The target is an ArsC family reductase from Methylomonas. The site lies on two helical stretches and their neighboring loops, where exposed hydrophobic side chains sit among acidic and polar ones. The binder is a 117-residue nanobody.

Target sequence: MQTHPIIVYGIKNCDSVKKARAWLDGRQLGYRFHDYRVDGLEPALLQQFIDKLGMDAVLNQRSSSWRQLGDEQKSDLTPEKTLQLMLSIPTLIKRPIVAIGDQLLIGFNPDQYAAML

Starting nanobody: QVQLQESGGGLVQPGGSLRLSCAASGFTISDRYLRWYRQAPGEEREFVAFIGSLLDLANYADSVKGRFTISRDNGKNTLYLQMNSLKPEDTAVYFCVADDLRFNRSWGQGTQVTVSS

Numbering runs sequentially along each chain and follows no antibody scheme. All structures and binding effects here were computed, not measured. Each design was built on, and compared with, the best one so far, called the baseline.

The first design, R35K with L54H, was predicted to be very harmful. In the starting nanobody, R35 of CDR1 formed a salt bridge with target E42 and touched P43, while L54 of CDR2 lay against target E80, K81 and Q84. The variant had no reliable binding mode, and either change could have been responsible.

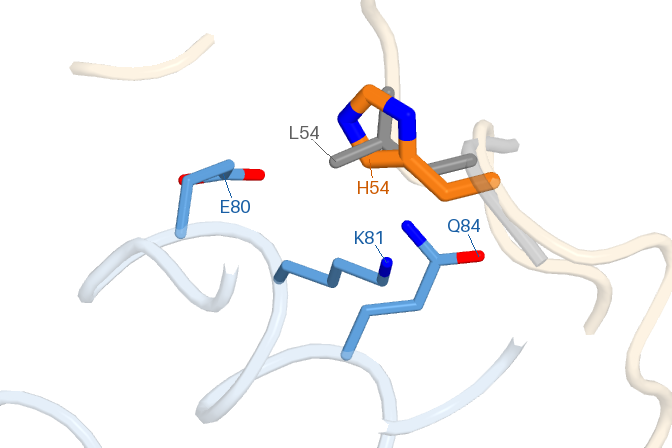
L54H beside target E80, K81 and Q84, with the old side chain in gray, the new one in orange and the target's residues in blue. Each close-up shows one of several predicted models, with close polar atoms joined by dashes; a bond that most other predictions lack is treated as absent in the text.

F103W, in CDR3, was disfavored by the calculation. Tryptophan touched the same target residues as phenylalanine: P43, A44, Q47 and L83. The larger ring found no new partners, and the contacts leave the setback unexplained.

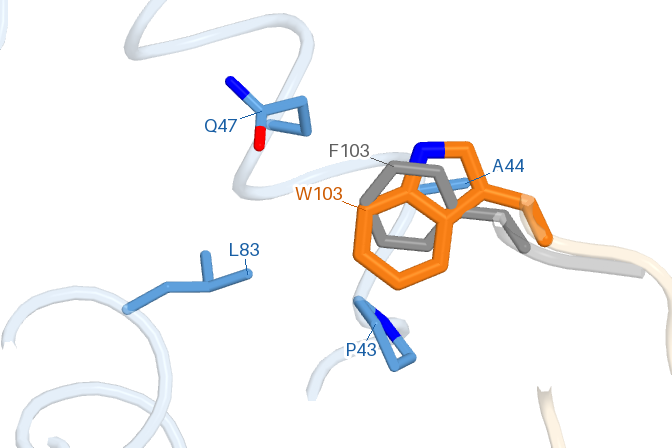
F103W with target P43, A44, Q47 and L83.

Pairing L57R with F103P was predicted to be severely damaging, and no convincing complex emerged. L57 of CDR2 had rested on target S88 and made a backbone hydrogen bond to it. Arginine brought a charge to that spot, while proline removed the CDR3 ring and constrained the backbone. Either might have upset the fit.

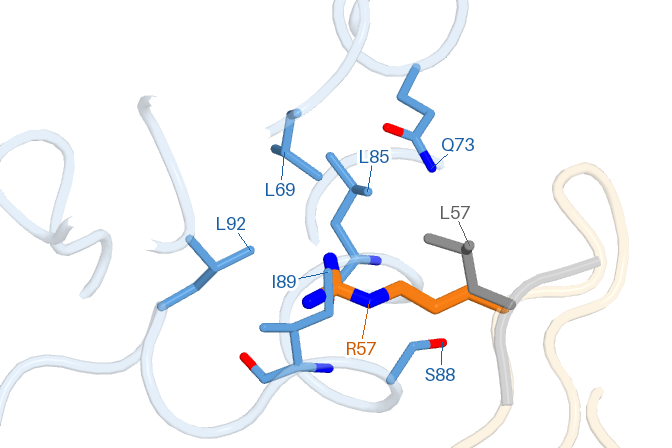
L57R, overlaid on the earlier design's pose, near target L85, S88 and I89.

The calculation strongly disfavored Y33D with F103Y, and could not place this nanobody with confidence. Y33 of CDR1 had nestled among target P43, E80, L83, Q84 and L87, hydrogen bonding to E80. Aspartate would leave those hydrophobic residues uncovered and face an acid, making it the likelier cause, though it was not tested alone.

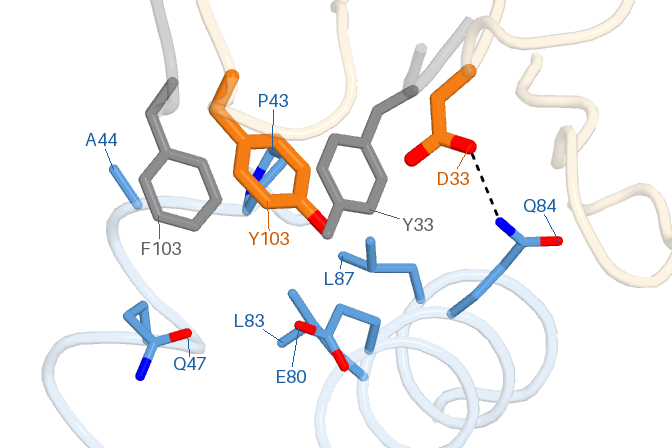
Y33D and F103Y with target P43, Q47, E80, L83 and L87.

L54I with L55V was predicted to be helpful and became the baseline. Isoleucine kept the leucine's contacts, including a backbone hydrogen bond to target Q84. Valine still touched target K81 and L85, and added both contact with Q84 and its own backbone bond to it, although binder L57 lost its packing against S88. The two beta-branched side chains may have settled CDR2 against the helix.

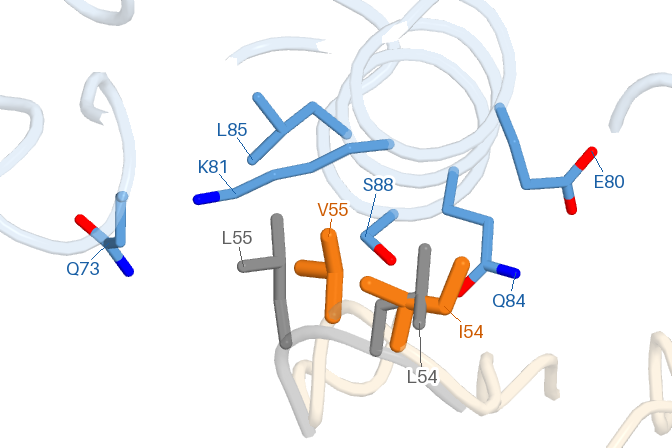
L54I and L55V with target E80, K81, Q84 and L85.

Y33N with L57I was predicted to be highly damaging, leaving the binding mode uncertain. Asparagine is too small and polar to cover target P43, L83 and L87 as tyrosine had. Swapping isomers at binder position 57, whose backbone had bonded to target S88, looked the milder change.

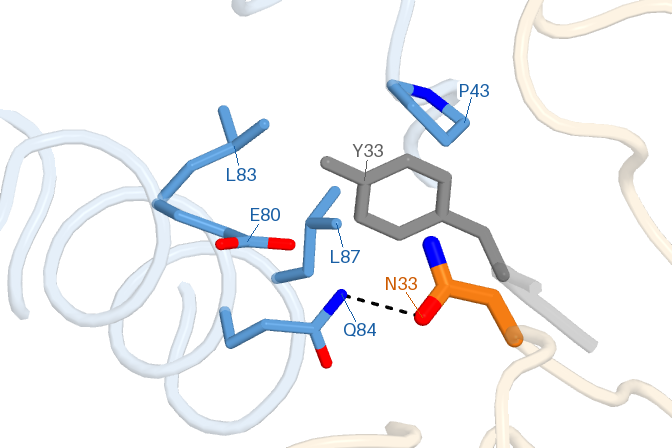
Y33N with target P43, E80, L83, Q84 and L87.

R32Y, in CDR1, was disfavored by the calculation. Neither side chain made lasting contact with the target, so the interface offered no explanation.

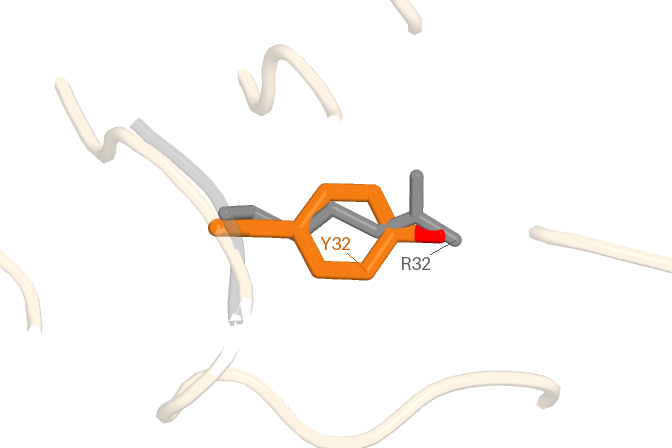
R32Y, with no target residue near enough to be drawn.

For Y33E with S53G, the prediction was one of serious harm, with no dependable placement. Glutamate put a negative charge where tyrosine had bonded to target E80. Glycine removed the CDR2 hydroxyl that had bonded to target Q84 and probably loosened the loop.

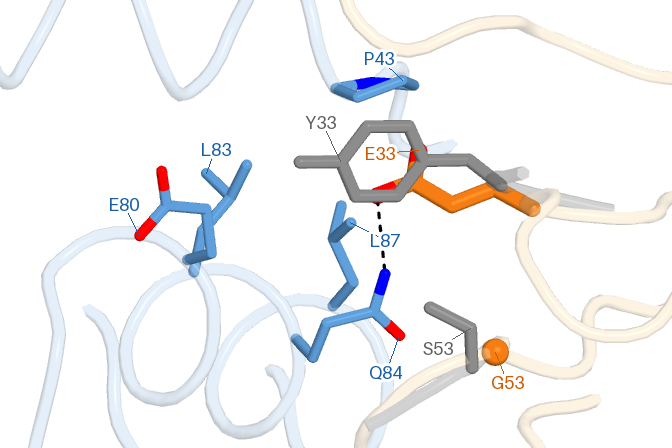
Y33E and S53G with target P43, E80, L83, Q84 and L87.

F50M was predicted to be harmful. This CDR2 phenylalanine had covered target L87 and S88, whereas methionine reached only L87. A new hydrogen bond from binder R35 to the backbone of target L41 apparently did not make up for the lost ring.

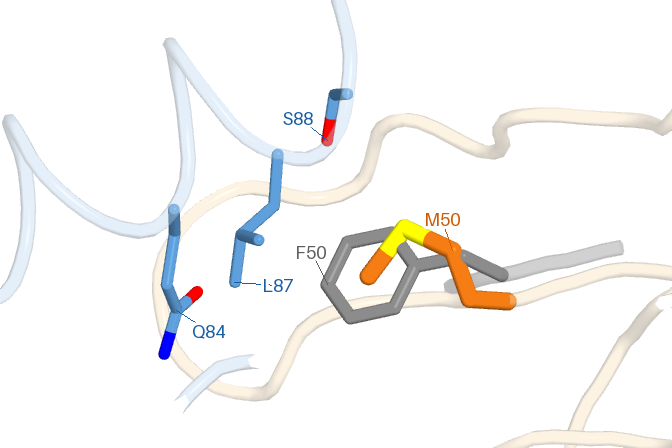
F50M with target Q84, L87 and S88.

Y33R with R35F was heavily disfavored, and the model found no credible arrangement for the pair of proteins. Both binder residues had touched target P43. Arginine might in principle pair with target E80, but the changes put a charge by the hydrophobic patch and a ring by acidic E42, plausibly a poor match at both places.

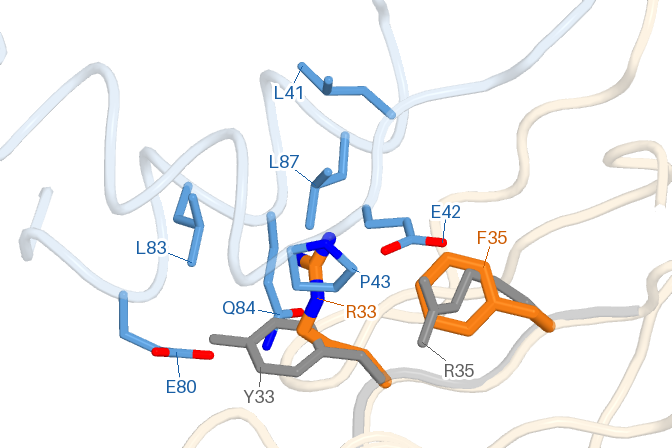
Y33R and R35F, overlaid on the earlier design's pose, near target E42, P43, E80 and L87.

Together, L57I and R105K were predicted to be advantageous, and both were carried forward. Isoleucine kept the backbone bond to target S88 and added side-chain contact with S88 and I89. In CDR3, lysine preserved the salt bridge to target E42, though it no longer lay against that residue as arginine had. Credit could not be divided, but the result pointed to Y33N as the trouble in the earlier L57I design.

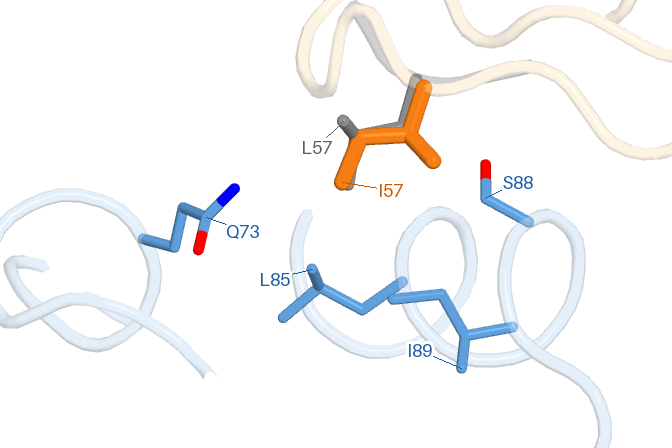
L57I with target L85, S88 and I89.

Y33H with N59M was predicted to be very damaging, and gave no trustworthy complex. Histidine offered a smaller, more polar ring to the patch around target L87. N59 of CDR2 had touched target S88 and P90 and hydrogen bonded to the L87 backbone, a bond that methionine's side chain cannot replace.

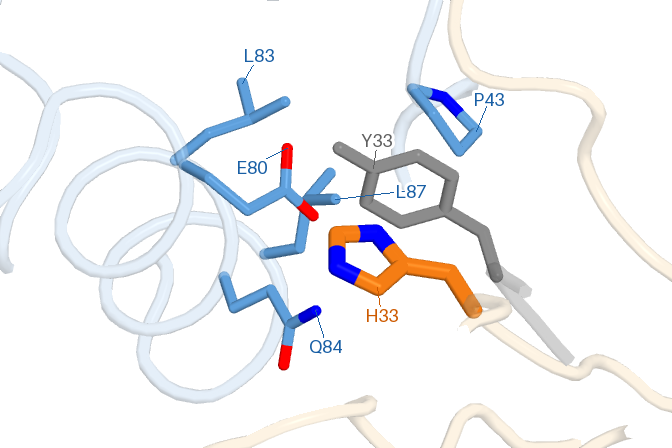
Y33H, overlaid on the earlier design's pose, near target P43, E80, L83 and L87.

Y33F with F103D was predicted to be tolerated, with no real gain, so the baseline stayed. Phenylalanine lost target E80 but still met P43, L83, Q84 and L87, suggesting that the ring mattered more than the hydroxyl. Aspartate kept only target A44 and sat near the similarly charged E42, which lost its bonds to binder R35 and Y37. Binder L101 took up contact with target P43 and Q47, perhaps compensating.

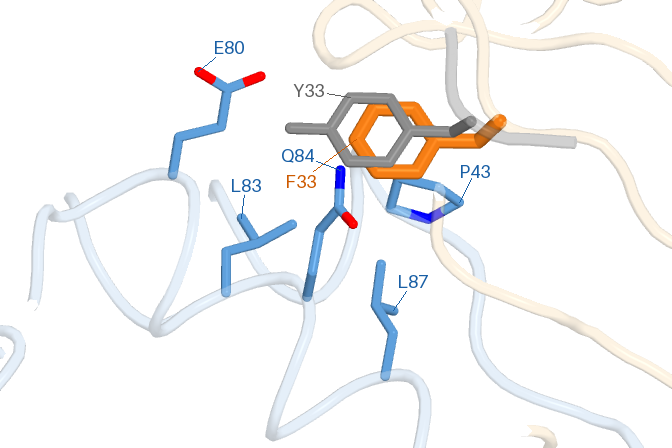
Y33F with target P43, E80, L83, Q84 and L87.

The calculation favored D56L, in CDR2, which joined the baseline. Neither residue touched the target consistently. Elsewhere, binder D99 was no longer close to target E42, easing a possible repulsion, but the bond from binder Y37 to E42 and the contact of binder V55 with target K81 disappeared. These shifts did not clearly account for the gain.

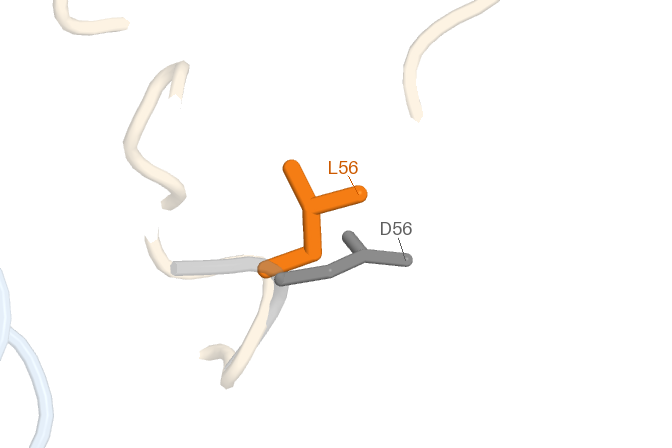
D56L, with no target residue within drawing range.

F50I with I54Q was predicted to be harmful. Glutamine kept the contact and backbone bond with target Q84, while isoleucine at binder position 50 held target L87 but exchanged S88 for P43. As with methionine, losing S88 may have mattered, though I54Q could have contributed.

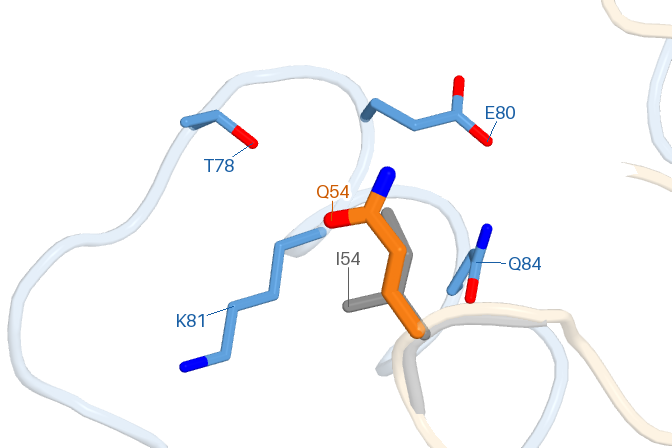
I54Q with target T78, E80, K81 and Q84.

F103N was disfavored as well. Asparagine gave up all of the ring's contacts, with target P43, A44, Q47 and L83. Binder L101 stepped in at P43 and L83, seemingly not enough here, although aspartate had been tolerated alongside Y33F.

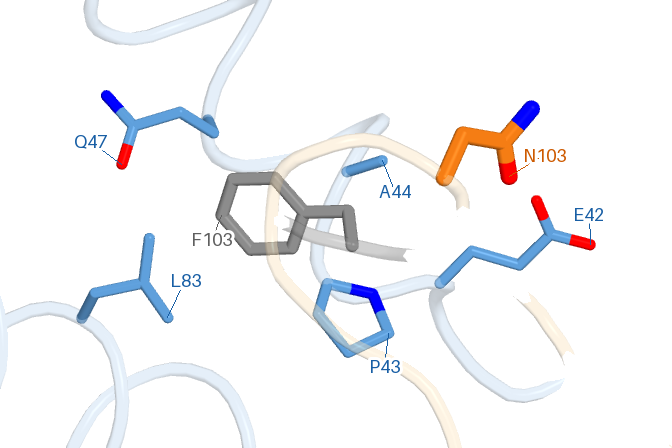
F103N with target E42, P43, A44, Q47 and L83.

K105D was predicted to be severely harmful, with no well-defined complex. Lysine, like arginine before it, had formed a salt bridge with target E42. Reversing the charge probably turned that attraction into repulsion.

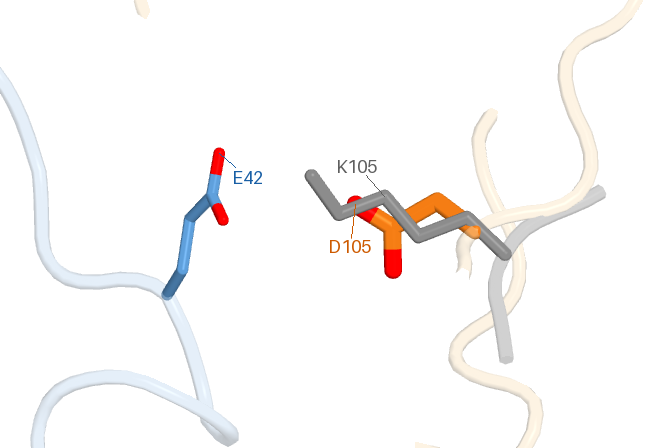
K105D, overlaid on the earlier design's pose, near target E42.

The calculation strongly disfavored I57T. Isoleucine had sat against target S88 and I89, while threonine instead hydrogen bonded to target D111, outside the site, which implied a different docking. Threonine is also beta-branched, so the hydrophobic bulk was probably what it lacked.

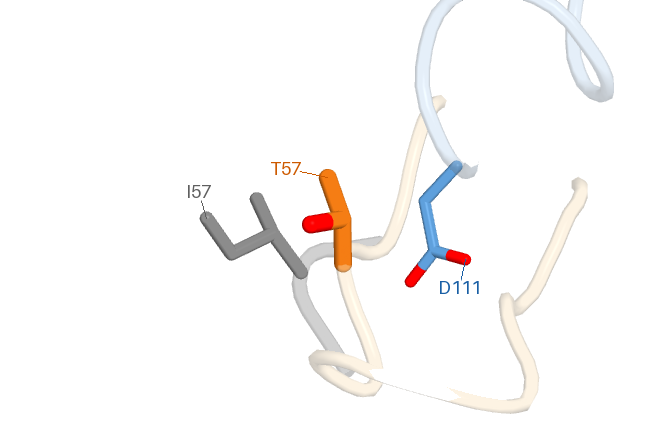
I57T with target D111, the old binder being overlaid on the new pose.

G52S with I57S was predicted to be highly damaging. Both serines made hydrogen bonds: binder S52 to target Q84, which glycine had only grazed, and binder S57 to target S88. But the packing against S88 and I89 vanished, as did the bonds from the binder's V55 backbone to target Q84 and from binder N59 to the target's L87 backbone. The new polar contacts seem to have been a poor trade.

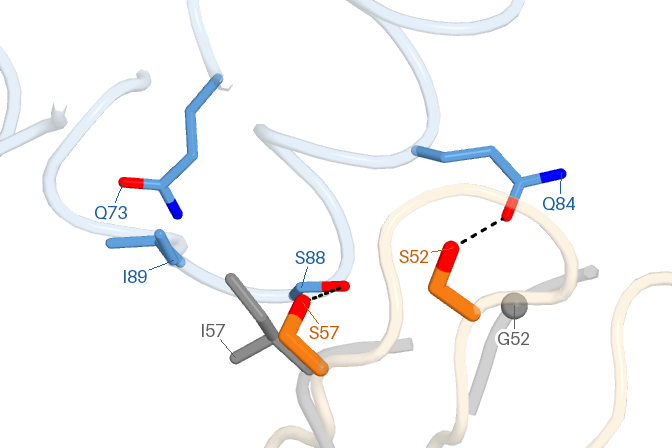
G52S and I57S with target Q73, Q84, S88 and I89.

The best design overall carried L54I, L55V, D56L, L57I and R105K. The calculation favored it by a wide margin over the start, and its modelled interface was confident.

Final nanobody: QVQLQESGGGLVQPGGSLRLSCAASGFTISDRYLRWYRQAPGEEREFVAFIGSIVLIANYADSVKGRFTISRDNGKNTLYLQMNSLKPEDTAVYFCVADDLRFNKSWGQGTQVTVSS

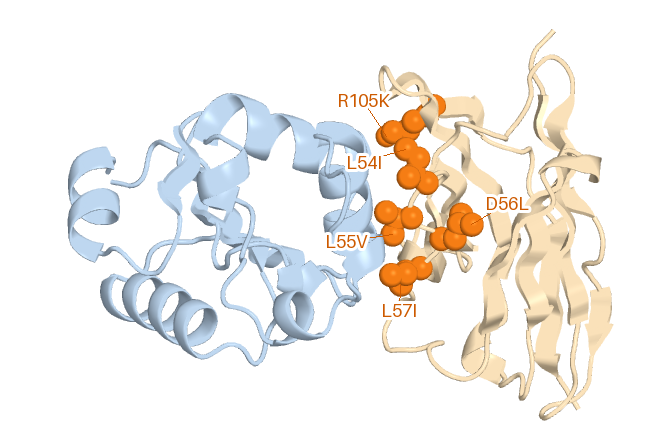
The final complex, with the target in pale blue, the binder in pale orange and side chains that differ from the start as orange spheres.

For this target, the predictions favor a hydrophobic aromatic ring at binder position 33, over target P43, L83 and L87. Tyrosine and phenylalanine both served, while every design with a charged or smaller polar residue there lost its placement, though each carried a second change. Phenylalanine fared best at binder position 50, against target L87 and S88, and was preferred to tryptophan or asparagine at 103, beside target P43, A44 and Q47.

Along CDR2, they favor hydrophobic side chains from 54 through 57, with backbone hydrogen bonds to target Q84 and S88 and an isoleucine reaching I89, while binder S53 and N59 supply polar anchors. Binder position 105 calls for a positive charge facing target E42. The main things to avoid are an acid at 105, a small polar residue at 57, and giving up hydrophobic contact for an extra hydrogen bond.